A phenylalanine on an exposed β-strand, its side chain and backbone both within a binder's reach, marks this site on YtkD, a putative 8-oxo-dGTP diphosphatase from Bacteroidota. All complexes here are computer models, and the binding outcomes drawn from them are predictions rather than measurements.

Target sequence: MVTVELIPEGIRPLNISYVVIAARYKGGWLFVKHRRRGGWEMPAGHPGPGENTVEAAVRELMEETGAVSFIMEPVAFYSVDTGTGKQYGRLFFADVELTGPHSDTDEVEEVRIYRRLPRKLSLREVMSFLYRVAKRHAM

Starting minibinder, 65 residues: SRFATLARLMEDERDKLGIVRYDFWMDENGNVHGVATDKDGRTRMEAVINEDLVITVRLNKRPPQ

Computed backbone of the complex, before any changes:
């Protein structure tokens, strides 16, 4: 059982394990398919040692999608509870104007634009929740 | 990457400047630009980093009216 919740505004968790970027592009949303997981995801990754969450979000968006012109807005912190522990992430919205070749060809099989959530969605409970939050932000 | 470098610089100033939005792009000369904006739409920070990793930064610390 997986529980995903927004963290109230004004609270910043100390240890952020994930950044997720809901990236709008050409009237739809960018999703990436990782070679080993078999499903689609919003661009996402882990902050590296010493990397803040905005820095990580920008890096992951570029590496996975090739974005080279975009607006980025932090949206919210969130928690994921799997019953054995709670981990924290940060959701970003990106409005992408221009992309080039993406650089993460070993991990990312394909980048695609979807107008709605893909049917083969990895981490469905997390991704579907965050997608809805990001859509409301972008309205 | 140079985008990530600018993102780090701007996030370090986020609380002081009330930054809620970042604009990033690469121009035709290969320079990477960043502009950071507060909730009122005011530009609070501008930065450019070239291919030689030289960074130019401009801050606008004036409080909003």
């Amino acid at each position: 059982m997986v529980t995903v919740e927004l963290i109230p505004e004004g609270i910043r968790p100390l240890n952020i394990s994930y950044v997720v970027i809901a990236a709008r592009y050409k009237g739809g949303w960018l999703f990436v398919k990782h070679r080993r997981r078999g499903g689609w995801e919003m661009p996402a990754g882990h902050p590296g040692p010493g990397e803040n969450t905005v820095e990580a979000a920008v890096r992951e968006l570029m590496e996975e999608t090739g974005a080279v012109s975009f607006i980025m807005e932090p949206v919210a912190f969130y928690s994921v509870d799997t019953g054995t522990g709670k981990q924290y992430g940060r959701l970003f919205f990106a409005d992408v104007e221009l992309t080039g070749p993406h650089s993460d060809t070993d991990e990312v099989e394909e980048v695609r634009i979807y107008r709605r959530l893909p049917r083969k969605l990895s981490l469905r409970e997390v991704m579907s929740f965050l997608y809805r939050v990001a859509k409301r932000h972008a309205m | 990457s140079r985008f990530a470098t600018l993102a780090r610089l701007m996030e370090d100033e986020r609380d002081k400047l009330g930054i809620v939005r970042y604009d990033f792009w690469m121009d035709e000369n290969g320079n990477v630009h960043g502009v950071a904006t507060d909730k009122d739409g005011r530009t609070r920070m501008e930065a450019v980093i070239n291919e030689d990793l030289v960074i130019t930064v401009r801050l606008n610390k004036r409080p909003p009216q």

That phenylalanine is target F70. The binder's first strand runs alongside it, with Y22, F24 and M26 making backbone hydrogen bonds to target M72, F70 and V68, respectively. On the binder's first helix, F3 rests against target M62, V68 and F70, while R8 and E11 form salt bridges with target E55 and R90. Each design is made from the current lead, initially this starting sequence, and compared with it.

Design 1 combines D23E and F24V, for a predicted loss. In the lead, binder D23 lies against target I71, and binder F24 covers target V58 and F70. The variant cannot be placed reliably, so its contacts are unknown. Valine may cover less of the hydrophobic surface, but its effect cannot be separated from that of the longer acid.

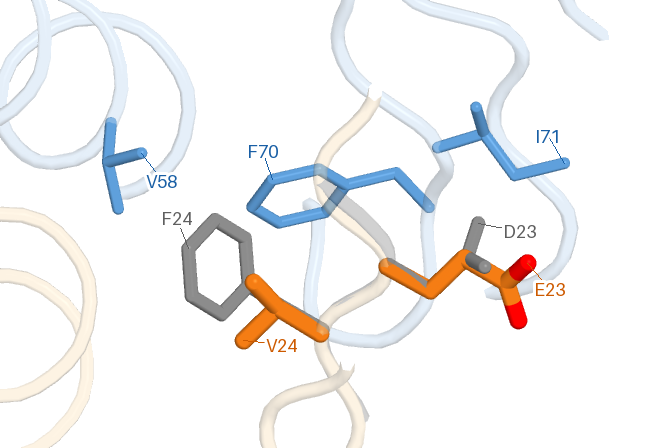
Binder F24V and D23E near target V58, F70 and I71, with old side chains gray, new ones orange and target residues blue. The close-ups each come from a single predicted structure, whose polar contacts are dashed; only those that persist from model to model count as bonds in the text.

Design 2, with A7L and D23W, gives a large predicted loss. Binder A7 originally fits against V54 and V58 on the target's helix, and binder D23 against target I71. Both substitutions add bulk, so crowding is plausible, though there is no dependable model of the complex to show it.

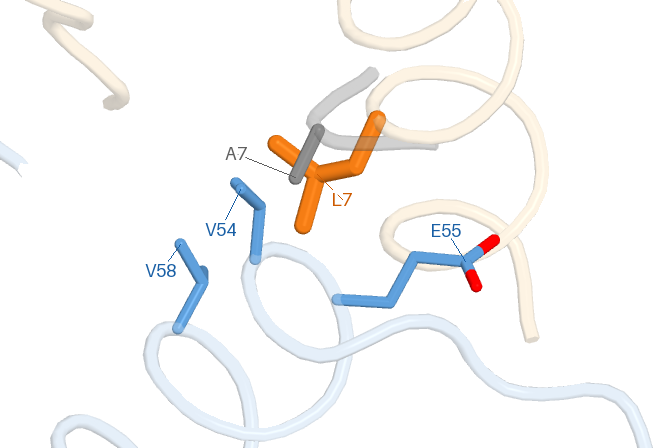
Binder A7L beside target V54, E55 and V58.

In design 3, S1W and M26L lead to a predicted loss. Binder S1 only grazes target M62 in the lead, and binder M26 bonds to target V68 through its backbone. Leucine could in principle make the same bond, but the new placement is too uncertain to explain the result. The starting sequence remains the lead.

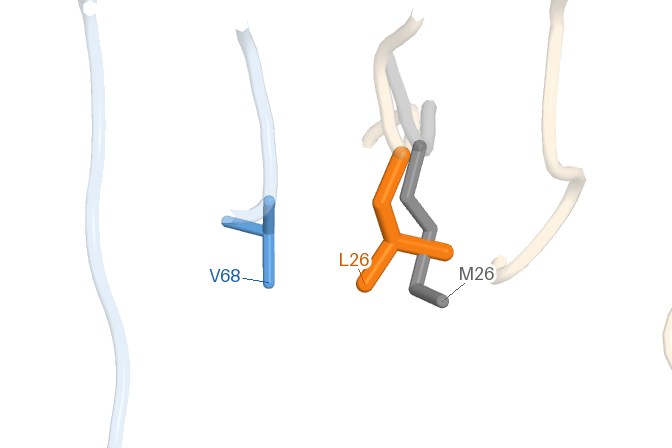
Binder M26L next to target V68.

Design 4 introduces F3Y and D23K, and the outcome is a large predicted gain. Binder Y3 keeps the ring's packing against target M62, V68 and F70 and adds a hydrogen bond to the V68 backbone, while binder M26 loses its own bond to that residue. Binder K23 lies on target I71 as the aspartate did. Tyrosine seems suited to a hydrophobic patch bordered by a polar backbone group, although the charge reversal at position 23 may also contribute. Both substitutions carry forward in the current lead.

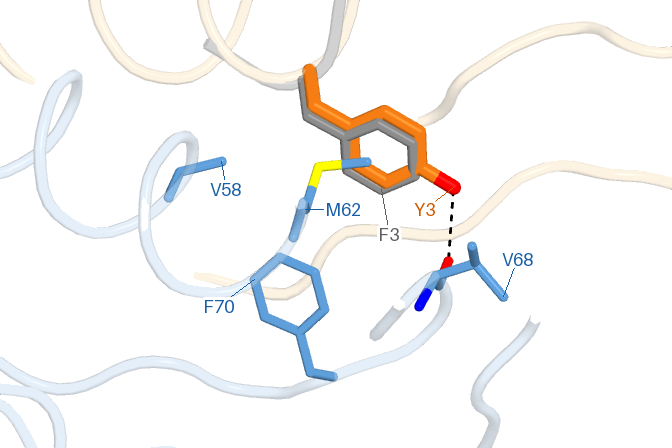
Binder F3Y among target V58, M62, V68 and F70.

A4W and E11W, in design 5, bring a large predicted loss. Where binder A4 hardly reached the target, W4 leans on target E55, R59 and M62. Binder W11 still meets target N52 and V54 but cannot form the salt bridge to R90, and the lead's bridge from binder D15 to target R12 also disappears. The added packing apparently does not make up for the missing charge pairs.

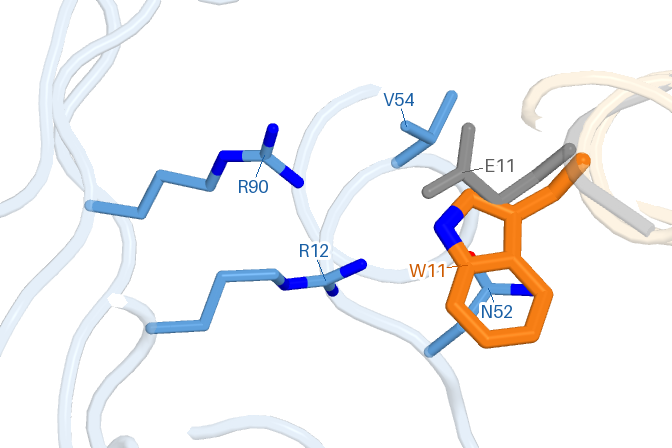
Binder E11W with target R12, N52, V54 and R90.

Design 6 carries A7Y and D12Q, and predicted binding is about unchanged. The binder sits differently, however. Its position 7 leaves target V54 and V58 without finding a consistent partner, and position 12 moves from the fringe of target N52 onto target R59. Tyrosine may be too large for the original arrangement. The lead stays as it is.

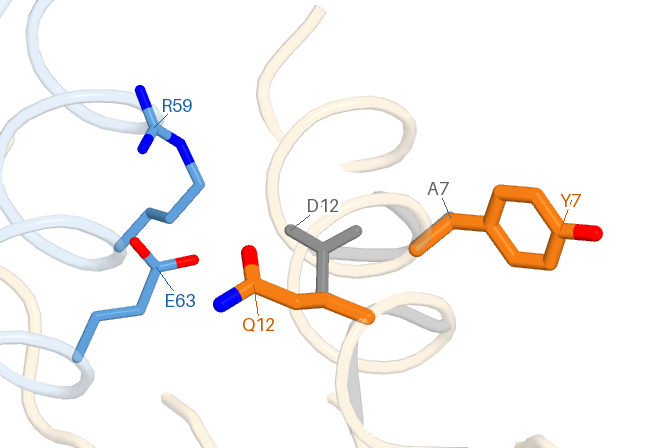
Binder A7Y and D12Q near target R59 and E63, with the old binder laid onto the new pose.

Design 7 pairs Y22M with F24I and shows a predicted loss. Both binder positions keep their backbone hydrogen bonds, but position 22 no longer reaches target P74, and position 24 no longer reaches target V58. Since the strands stay paired, the cost probably lies in the side-chain packing that one or both rings supplied.

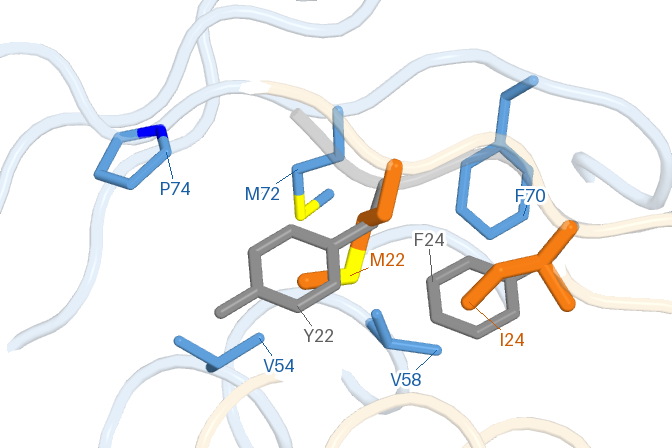
Binder Y22M and F24I against target V54, V58, F70, M72 and P74.

With R14W and K23V, design 8 takes a large predicted loss. Binder R14 sat close to the like charges of target R12 and R90, whereas W14 merely brushes R12. Binder V23 retains the contact with target I71. Any relief from repulsion may be outweighed by the loss of the bridge between binder E11 and target R90, or by removal of the lysine.

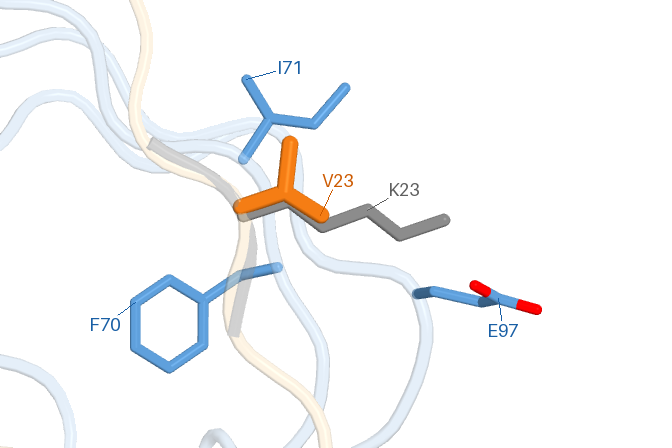
Binder K23V near target F70, I71 and E97.

Design 9 makes the substitutions R14Q and M26V, with no appreciable predicted change. Binder Q14 removes the positive charge near target R12 and R90, and binder V26 skims target V68 just as the methionine did. Binder E11 trades its bridge to target R90 for a hydrogen bond to target N52. These effects may offset one another, and neither substitution is kept.

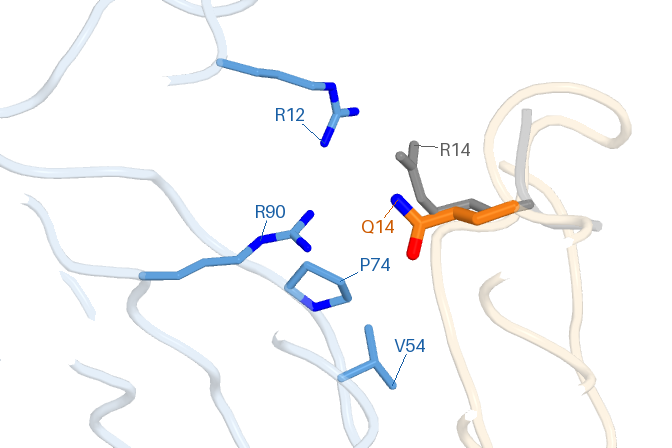
Binder R14Q facing target R12, V54, P74 and R90.

For Y3G and R21K in design 10, the prediction is a large loss. Glycine gives up the tyrosine's packing and its hydrogen bond to target V68. Binder K21 stays against target I71 and E73 but lacks the arginine's salt bridge to E73, and binder E11 and D15 lose their bridges too. Binder A4 now meets target R59 and binder M26 regains its backbone bond, evidently without compensating. The vacated hydrophobic patch is a likely cause, though not an isolated one.

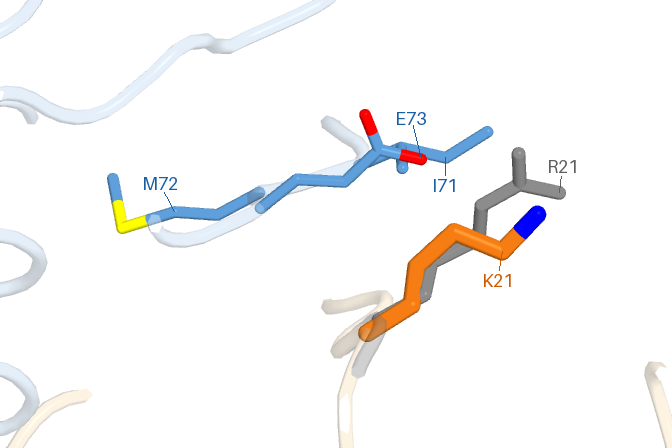
Binder R21K alongside target I71, M72 and E73.

Design 12 follows the same parent as design 11, which carries R8N and F24V and yields a large predicted loss. In the lead, binder R8 pairs with target E55 and hydrogen-bonds to the backbone of target G50, while binder F24 covers target V58 and F70. No trustworthy arrangement emerges for the variant. A short, neutral asparagine is unlikely to replace the arginine's interactions, and F24V was also present when design 1 could not be placed.

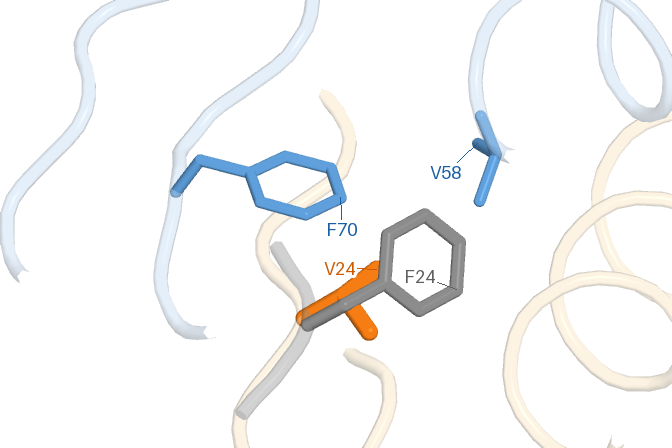
Binder F24V opposite target V58 and F70.

Y3P and N50T give design 12 a large predicted loss. Binder P3 holds on to target M62 alone, leaving V68 and F70, and position 50 has no lasting contact before or after. A new salt bridge from binder E11 to target R12 does not rescue the design. As with glycine, the missing aromatic side chain is the most visible explanation.

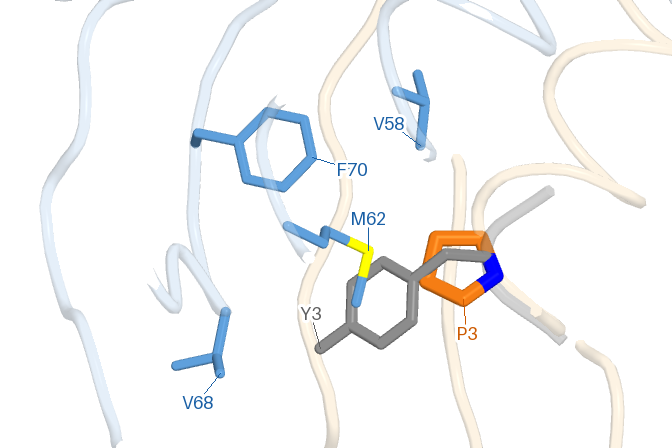
Binder Y3P among target V58, M62, V68 and F70.

Design 13, carrying Y3F and Y22E, comes out as a large predicted loss. Phenylalanine lacks the hydroxyl available for bonding to target V68, and glutamate puts a charge where binder Y22 lay on the nonpolar target V54 and P74. Either could be costly, but the modelled placement is too doubtful to reveal new contacts.

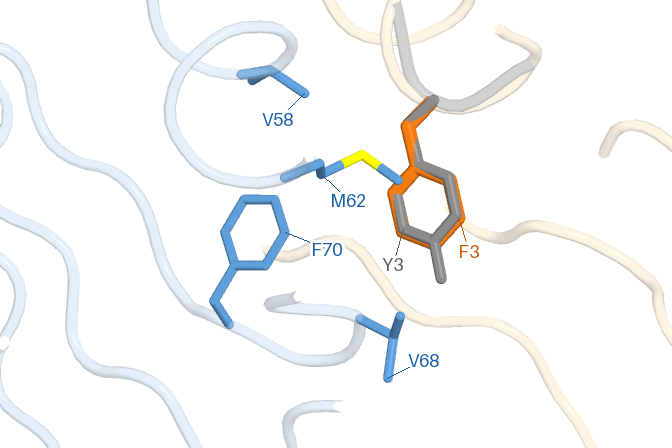
Binder Y3F with target V58, M62, V68 and F70.

Design 14 joins Y3F to Y22M, and a predicted loss follows. Binder F3 preserves the packing but not the hydrogen bond to target V68. Binder M22 keeps its backbone bond and this time touches both target V54 and P74. This design differs from design 13 only at position 22, so its milder loss shows that methionine is favored over glutamate there, presumably because the surface is hydrophobic.

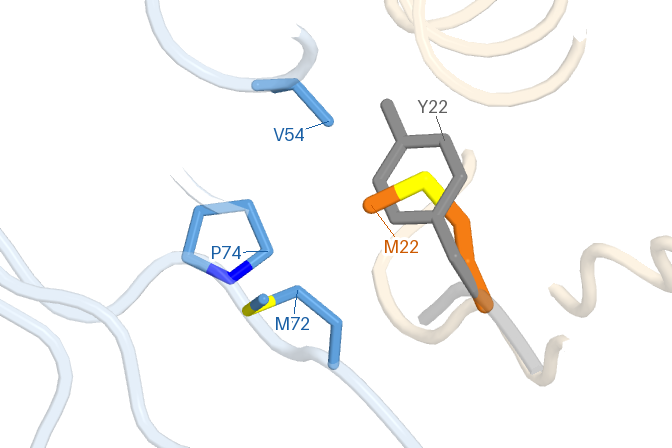
Binder Y22M beside target V54, M72 and P74.

In design 15, R8K and F24W produce a large predicted loss. Binder K8 reproduces the arginine's contacts with target G50 and E55, binder W24 stays on target V58 and F70, and binder E11 gains a bridge to target R12. The contacts do not account for the outcome.

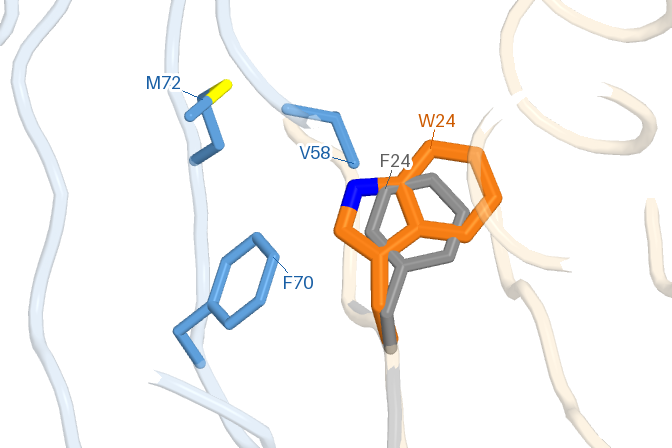
Binder F24W near target V58, F70 and M72.

Design 16 combines S1N and L59I, for a predicted gain. Binder N1 lightly touches target R59 and M62, where serine had no consistent contact, and binder position 59 stays off the interface. So slight a change in contacts offers little explanation, and neither substitution can be credited alone. Both pass into the current lead.

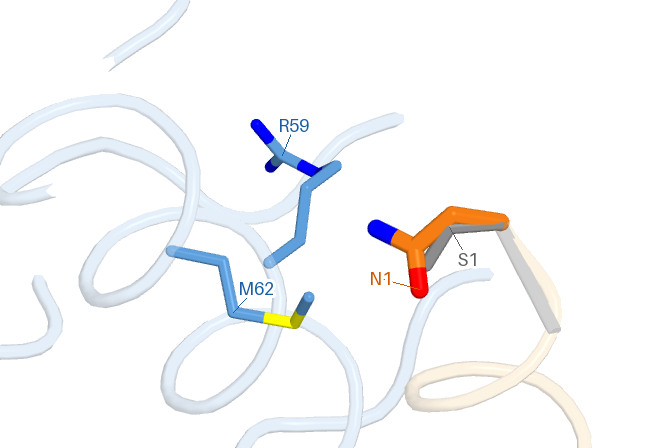
Binder S1N next to target R59 and M62.

E11D and D52A, in design 17, bring a predicted gain. The shorter binder D11 remains against target V54 and hydrogen-bonds to target N52, giving up the salt bridge to R90, while binder A7 loses contact with target V54. Binder position 52 is a loop residue without a regular target partner in either form. The gain could reflect the new hydrogen bond or an indirect effect of removing the loop's charge. Both substitutions are kept.

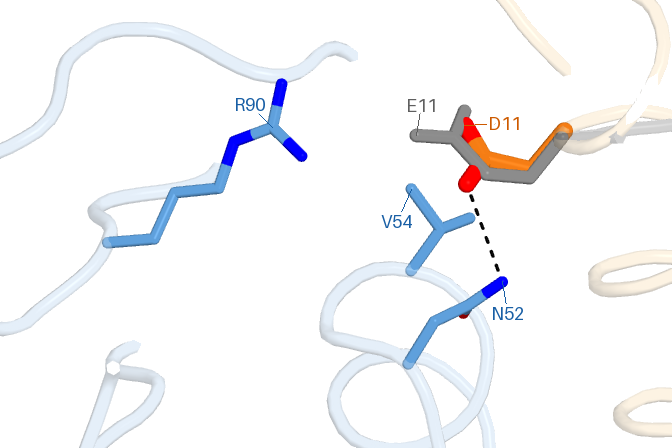
Binder E11D with target N52, V54 and R90.

Design 17 is the best overall, with a confidently modelled interface and a large predicted gain over the start. It carries S1N, F3Y, E11D, D23K, D52A and L59I.

Final sequence: NRYATLARLMDDERDKLGIVRYKFWMDENGNVHGVATDKDGRTRMEAVINEALVITVRINKRPPQ

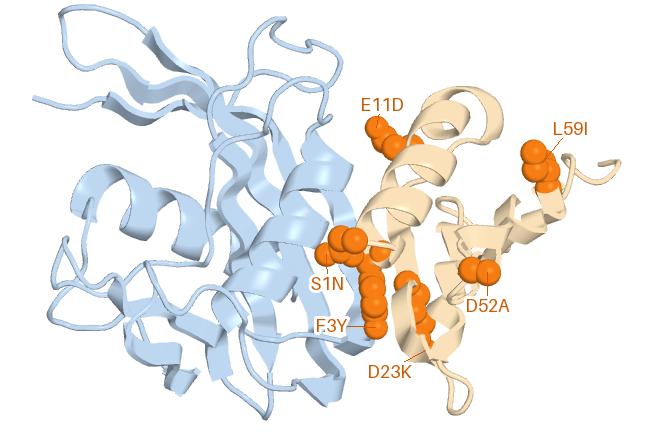
The whole final complex, with the target pale blue, the binder pale orange and side chains that differ from the start as orange spheres.

The predictions favor a binder that pairs a strand with the target backbone at F70 and M72 and covers the neighboring hydrophobic surface with aromatic rings. That means tyrosine at binder position 3, packing against target M62, V68 and F70 and bonding to the V68 backbone, tyrosine at 22 over target V54 and P74, and phenylalanine at 24 over target V58 and F70. A small alanine at binder position 7 suits the close approach of the helices.

Around this core, the favored design has arginines at binder positions 8 and 21 for target E55 and E73, lysine at 23 against target I71, aspartate at 11 for target N52, and aspartate at 15 for target R12. A salt bridge to target R90 appears dispensable. Because substitutions came in pairs, most of these preferences are inferences. The predictions argue against removing the ring at binder position 3, placing an acid at 22, making 24 smaller or larger, or replacing R8, and every design that added a tryptophan was expected to bind less well.